# Tuning a minibinder against the phosphatase SixA

The starting design is a helical minibinder of 87 residues that rests its second and fourth helices on SixA, a phosphohistidine phosphatase from Coriobacteriales.

Target sequence: MVQTLVLVRHGDAERRGPEGDRSRRLTPGGLETLQKTYPRAFAPLRGVAGLELWSSPAVRALQTAEVVADALGVDRADIRQIPCLYDQDDRAFLDELEACPAQTLVAVGHVPFMRDLAARLAQASGPFPKGQVMAVSWDEGRPWPCGGRVLWTVTP

Starting design: FVELLEAFNEDTLDEIVETVPPNADAISDAIIELESILAEIEIARRAADGGISGGGMTVEEYRRFLNRPIRIFRSAIERLKEKRDAV

Modelled complex:
């Protein structure tokens, strides 16, 4: 059962992609910003056993997840593509969370979904800027799913 | 139509909400514009429910394609309304 959920909004992205919205890539500056920030942001999670890294299948999210993987020391091939992160499907995502055997999960996705999850799960209001990382925990017997506590955030 | 929706993606709509001038008239103008587009999306979604496709997609592809814009436009409009109420 997931005990720590790390919400990530993909970094700054090009306005258009060659094959529609799913193909929009990170801007060069967006990628560089994540590469400078994420090693420190994810340092607390390096070496956590059984950590899973999930991403929306959109190119901009996968590129963000690759920077996360590098910062964690996780093989990029282990990034799982989760369609409901792109579809922003609340019910499907919570079902996936409850079925996940990992204790620590990093999920890379989009707004409004990441913003709505932060508000619903941890009562954390705010705009959820591009590249923001927010760790939410249900440690100490906190009620699932809406009793999550924000452990830390990083805004690039 | 499809190209219009691709230009109004979650990132551009988020930017519109974040950068709108903090006065009631400017916020109301943004709401009106986005509600006009959302109304067209909702009409297209109802047509797709009736088996009419667009954008060179199958009917099922078109229905799924339209779900995401509906969510992001509704979210942006709600946030703009909250900002207007706070002014």
């Amino acid at each position: 059962m997931v005990q720590t959920l790390v919400l990530v909004r993909h970094g700054d992205a090009e306005r258009r992609g060659p094959e529609g919205d799913r193909s929009r890539r990170l801007t060069p500056g967006g990628l560089e910003t994540l590469q400078k920030t994420y090693p420190r942001a994810f340092a607390p999670l390096r070496g956590v056993a059984g950590l899973e890294l999930w991403s929306s299948p959109a190119v901009r999210a996968l590129q963000t997840a690759e920077v996360v993987a590098d910062a964690l020391g996780v093989d990029r091939a282990d990034i799982r593509q989760i369609p409901c992160l792109y579809d922003q499907d609340d019910r499907a995502f919570l079902d996936e969370l409850e079925a996940c055997p990992a204790q620590t999960l990093v999920a890379v996705g989009h707004v409004p979904f990441m913003r709505d999850l932060a508000a619903r799960l941890a009562q954390a209001s705010g705009p959820f800027p591009k590249g923001q990382v927010m760790a939410v925990s249900w440690d100490e017997g906190r009620p699932w799913p809406c009793g999550g506590r924000v452990l830390w955030t990083v805004t690039p | 139509f499809v190209e219009l929706l691709e230009a109004f993606n979650e990132d551009t709509l988020d930017e519109i909400v974040e950068t709108v001038p903090p006065n009631a008239d400017a916020i109301s103008d943004a709401i009106i514009e986005l509600e006009s587009i959302l109304a067209e999306i909702e009409i297209a979604r109802r047509a797709a429910d009736g088996g009419i496709s667009g954008g060179g997609m199958t009917v099922e592809e078109y229905r799924r394609f339209l779900n995401r814009p509906i969510r992001i436009f509704r979210s942006a409009i709600e946030r703009l309304k909250e900002k207007r109420d706070a002014v």

On binder helix 2, E10, D11 and D14 pair with the target arginines R9, R24, R60 and R115. On helix 4, R68 and R71 reach target aspartates, while I72 and S75 lie against target P112. All structures and binding effects here are computed, not measured. Each mutant is built on the best design so far, the baseline, and compared with it.

## F1L

Binder F1 sits in a loop, with no lasting hold on SixA. Can leucine make a difference there?

Predicted affinity rises, and F1L joins the baseline. Leucine makes no steady contact either, so the contacts leave the gain unexplained.

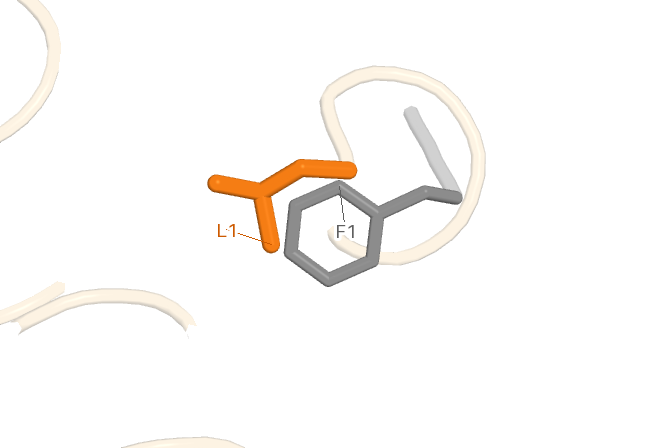
F1L, with the old side chain gray and the new one orange; target residues, blue in close-ups, are too distant to appear. In every panel, a dashed line is a polar contact in that particular model; the description keeps to bonds found in a majority of the models.

## E10K, T12Q and R71N

Binder E10 pairs with target R24 and R60, T12 grazes target R15, and R71 bridges to target D90 and D116. What follows from lysine, glutamine and asparagine in their places?

Predicted affinity falls sharply, and the baseline stays. No reliable pose emerges. Lysine probably repels the arginines, and asparagine cannot form salt bridges, but their effects are not separated.

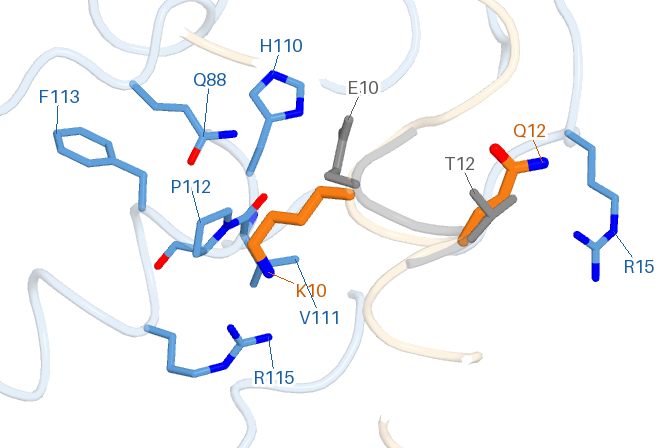
E10K and T12Q overlaid on the earlier pose, near target R15, H110 and V111.

## A7E, T12V and I52V

Binder A7 in helix 1 and loop residue I52 lack steady contacts, while T12 brushes target R15. How do a glutamate and two valines fare?

They raise predicted affinity and are all kept. E7 forms a salt bridge with target R16, a plausible contributor, while the valines add no contacts.

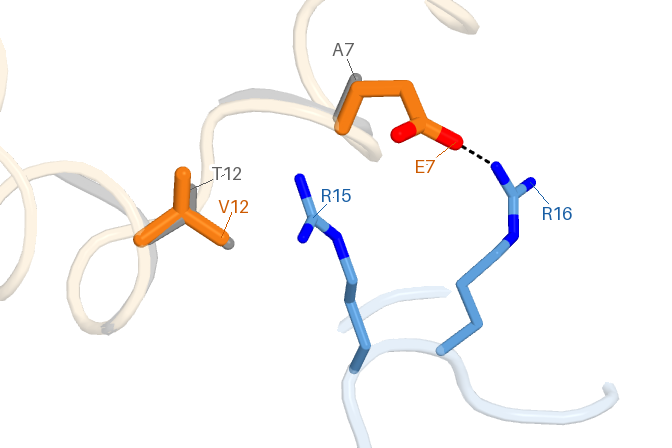
A7E and T12V beside target R15 and R16.

## E7L, E10D and D14E

Binder E7 pairs with target R16, E10 with target R60, and D14 with target R9 and R115. What if the first becomes leucine and the others trade lengths?

A large fall in predicted affinity rules this mutant out. D10 pairs with target R24 and R60, but L7 only skims R16 and E14 loses R9. Those broken salt bridges may be the cost.

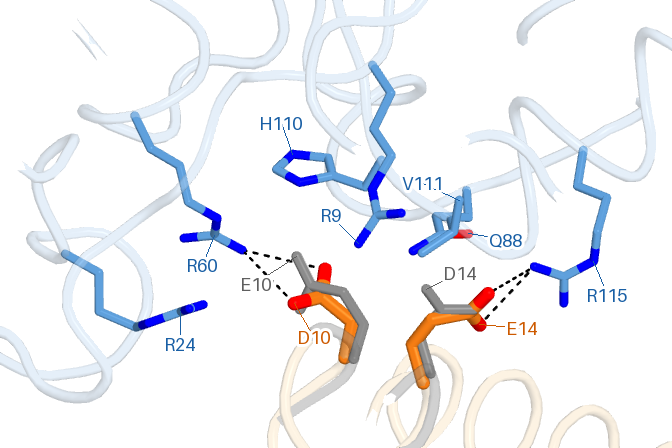
E10D and D14E among target R9, R24, R60 and R115.

## E6G, E10S, I72W and R79Q

Binder E6 grazes target R15, E10 engages target R60 and H110, I72 brushes target Q88 and P112, and R79 lies against target R115. Do uncharged replacements suit this surface?

Predicted affinity falls steeply, so none is kept. S10 hydrogen-bonds to the backbone of target V111, W72 gains no packing, and binder R68 loses its hydrogen bond to target Y86. Removing the acid at position 10 is one likely cause.

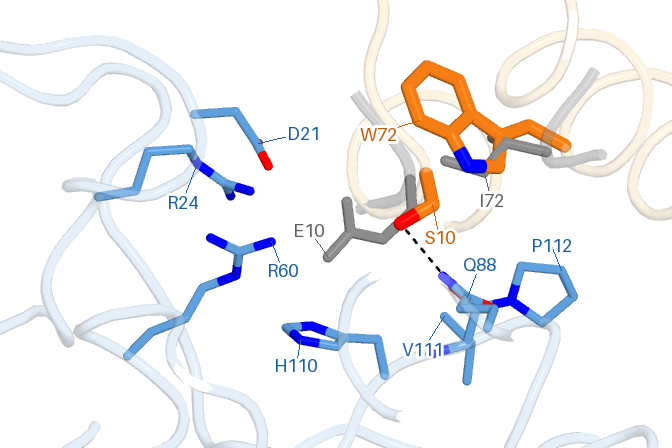
E10S and I72W with target R60, Q88, V111 and P112.

## A76V and R79H

On binder helix 4, A76 has no steady partner, and R79 presses against the similarly charged target R115. What do valine and histidine change?

Predicted affinity rises, and both enter the baseline. V76 rests on target P112, and H79 hydrogen-bonds to target R115 and D116. Added packing and less repulsion may outweigh the loss of binder D14's salt bridge to R115.

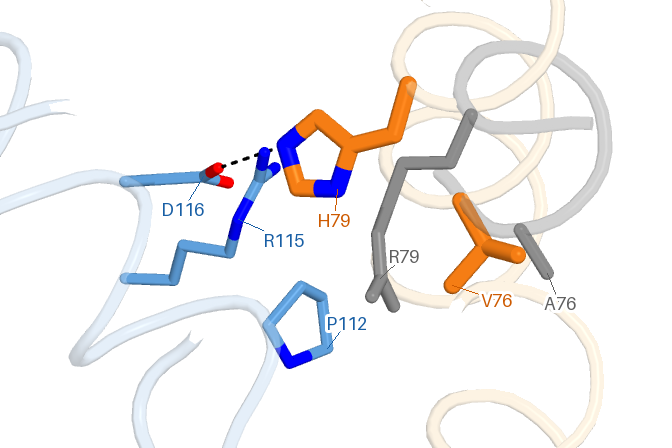
A76V and R79H facing target P112, R115 and D116.

## D14M, A24K, D29A and H79R

Binder D14 pairs with target R9, and H79 bonds to target R115 and D116; A24 and D29 in helix 3 have no lasting contacts. Where does changing all four lead?

To a fall in predicted affinity, so the baseline holds. M14 settles on target V111 and P112, while binder E10 loses its packing. R79 bridges to D116 but puts positive charge beside R115 again, which may hurt.

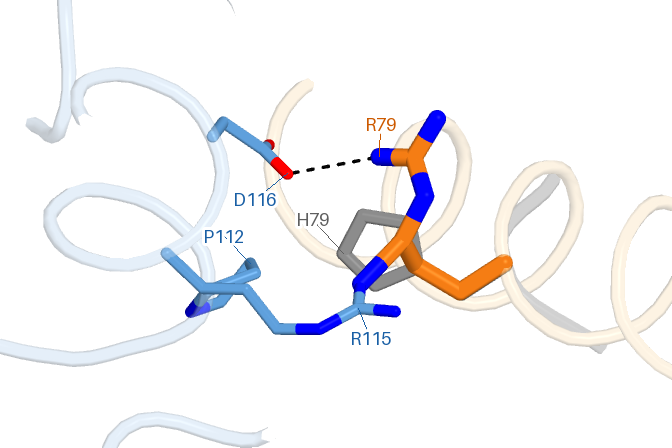
H79R with target P112, R115 and D116.

## E10D, D14M, E40L and R63K

Binder E10 contacts target R60, H110 and V111, and D14 contacts target R9 and V111. E40 and R63 have no steady partners. How does this combination compare?

Predicted affinity rises, and all four carry forward. D10 pairs with target R24 and R60 and hydrogen-bonds to Q88, while M14 lies across target V111, P112 and R115. Keeping the charge while adding nonpolar packing may help. Both substitutions also appeared in discarded mutants, so their companions seem to matter.

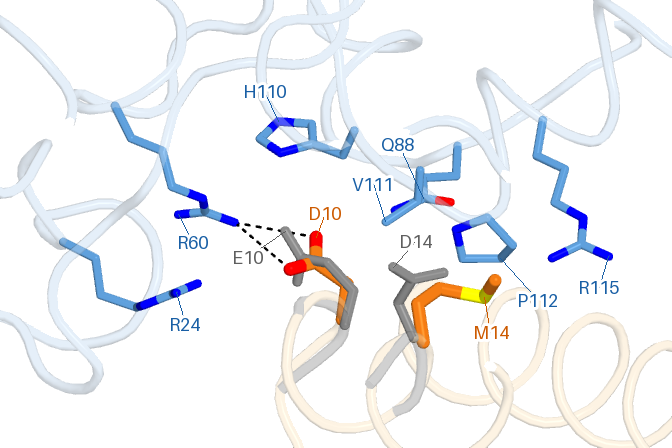
E10D and D14M amid target R24, R60, Q88, V111 and P112.

## R74K and E78R

Neither R74 nor E78, on binder helix 4, holds on to the target. Does substituting lysine and arginine matter?

Predicted affinity is about the same, and neither is kept. R78 forms a salt bridge with target D116, perhaps of little value because that aspartate already has partners.

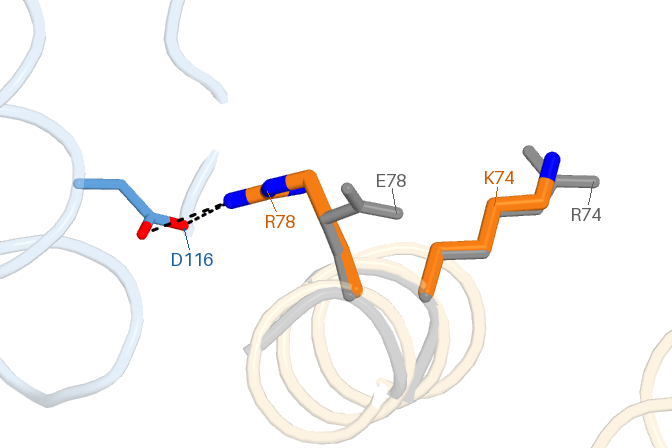
R74K and E78R with target D116.

## I32T

Binder I32, in helix 3, makes no lasting contact with SixA. What does a smaller, polar threonine do?

It leaves predicted affinity essentially unchanged, and the baseline stands. T32 also stays out of the interface.

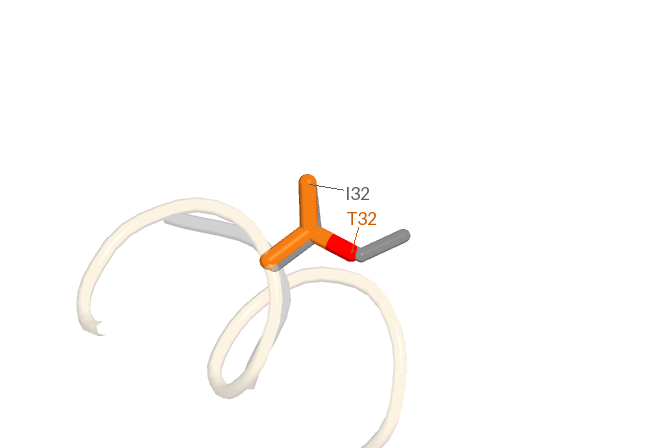
I32T, with no target residue near enough to draw.

## N9R, D10N, R68L and S75G

Binder N9 skims the target, D10 pairs with target R24 and R60, R68 engages target D21 and Y86, and S75 meets target P112 and D116. What happens when all are replaced?

The fall in predicted affinity is large, and the mutant is dropped. Its placement is uncertain, though losing the charges at positions 10 and 68 is a reasonable suspect.

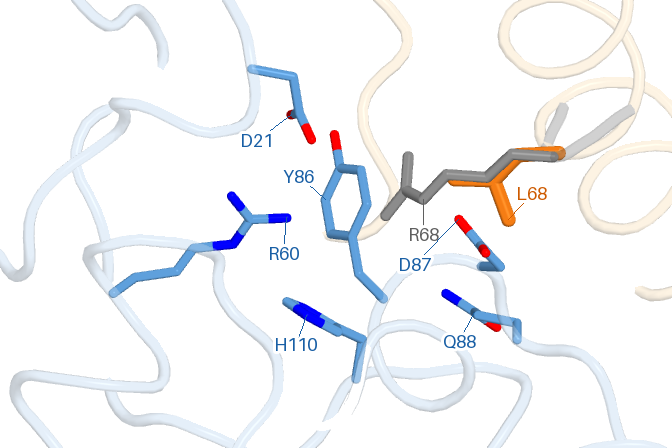
R68L overlaid on the earlier pose, near target D21, R60, Y86 and D87.

## M14E and V76I

Binder M14 covers target V111, P112 and R115, and V76 also touches P112. How do glutamate and the larger isoleucine fit?

Predicted affinity falls, so M14 and V76 remain. I76 keeps the proline contact; E14 loses it but bridges to R115, and binder D10 loses its bond to target Q88. Packing may be worth more than charge at position 14, though isoleucine could share the blame.

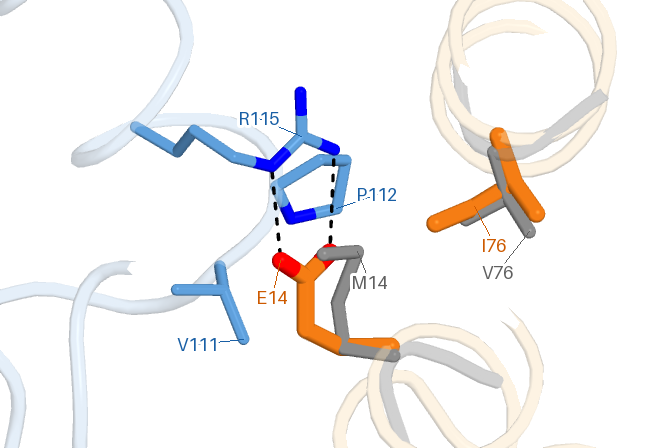
M14E and V76I against target V111, P112 and R115.

## N67D, E78R and V87A

Binder N67 and E78 in helix 4, and V87 at the chain's end, lack steady contacts. Does changing them together register?

Predicted affinity hardly moves, and the baseline is retained. R78 again pairs with target D116 without evident benefit.

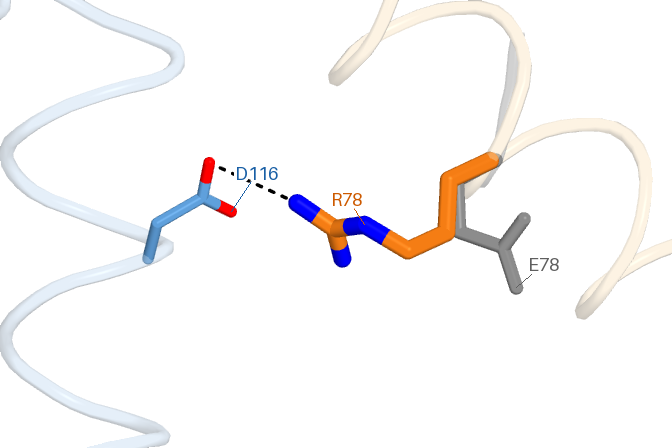
E78R beside target D116.

## N9D, D11Y and R68S

Binder N9 brushes target R15, D21 and R24; D11 pairs with target R9 and R24; R68 holds target D21 and Y86. What comes of aspartate, tyrosine and serine here?

Predicted affinity falls far below the baseline, which stays. No dependable pose is found. Salt bridges lost from both contact helices are a likely cause, though no substitution is isolated.

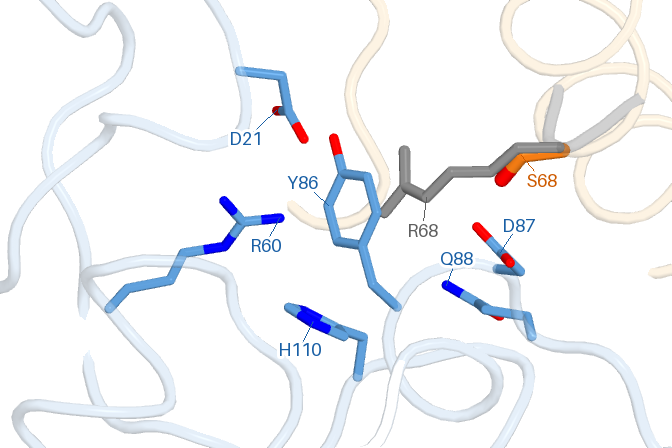
R68S overlaid on the earlier pose, near target D21, Y86 and D87.

## D25G

Binder D25, in helix 3, has no steady target partner. Does a flexible glycine alter anything?

There is no appreciable change in predicted affinity, and D25 stays. Glycine makes no lasting contact either.

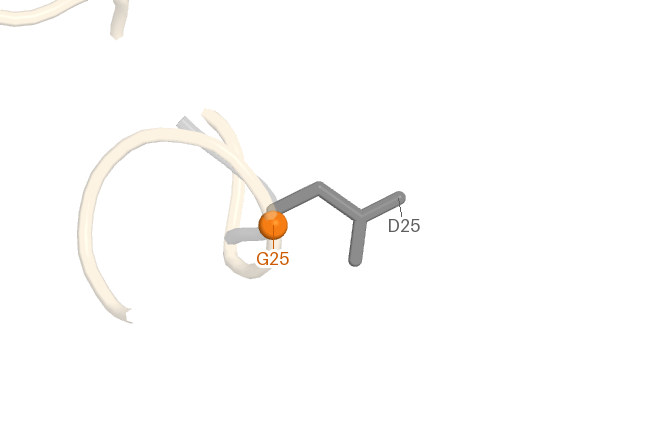
D25G, with no target residue within drawing range.

## What SixA asks of a binder

The best design overall carries F1L, A7E, E10D, T12V, D14M, E40L, I52V, R63K, A76V and R79H. Its predicted affinity is far above the starting design's, and its interface is modelled with confidence.

Final design: LVELLEEFNDDVLMEIVETVPPNADAISDAIIELESILALIEIARRAADGGVSGGGMTVEEYKRFLNRPIRIFRSVIEHLKEKRDAV

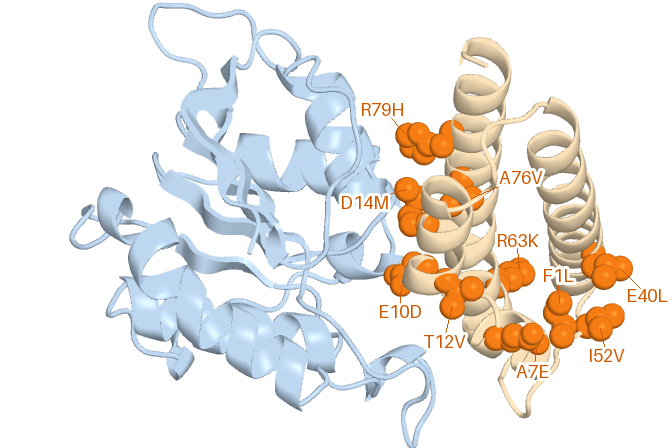
The final complex, with SixA pale blue, the binder pale orange and side chains changed from the start as orange spheres.

The predictions favor acids at binder positions 10 and 11, facing target R9, R24 and R60, alongside a methionine at 14 over target V111 and P112. An acid on helix 1 can reach target R16, although in the final model it is E3 rather than E7.

On helix 4, they favor arginines at 68 and 71 for target D21 and D89, with I72, S75 and V76 gathered around target P112. Histidine at 79 appears to suit target R115 and D116 better than arginine does.

They disfavor mutants that strip the charges at binder positions 10, 11, 68 or 71, or put glutamate at 14, though each was tested only alongside other substitutions. An extra salt bridge from position 78 brings no clear predicted gain.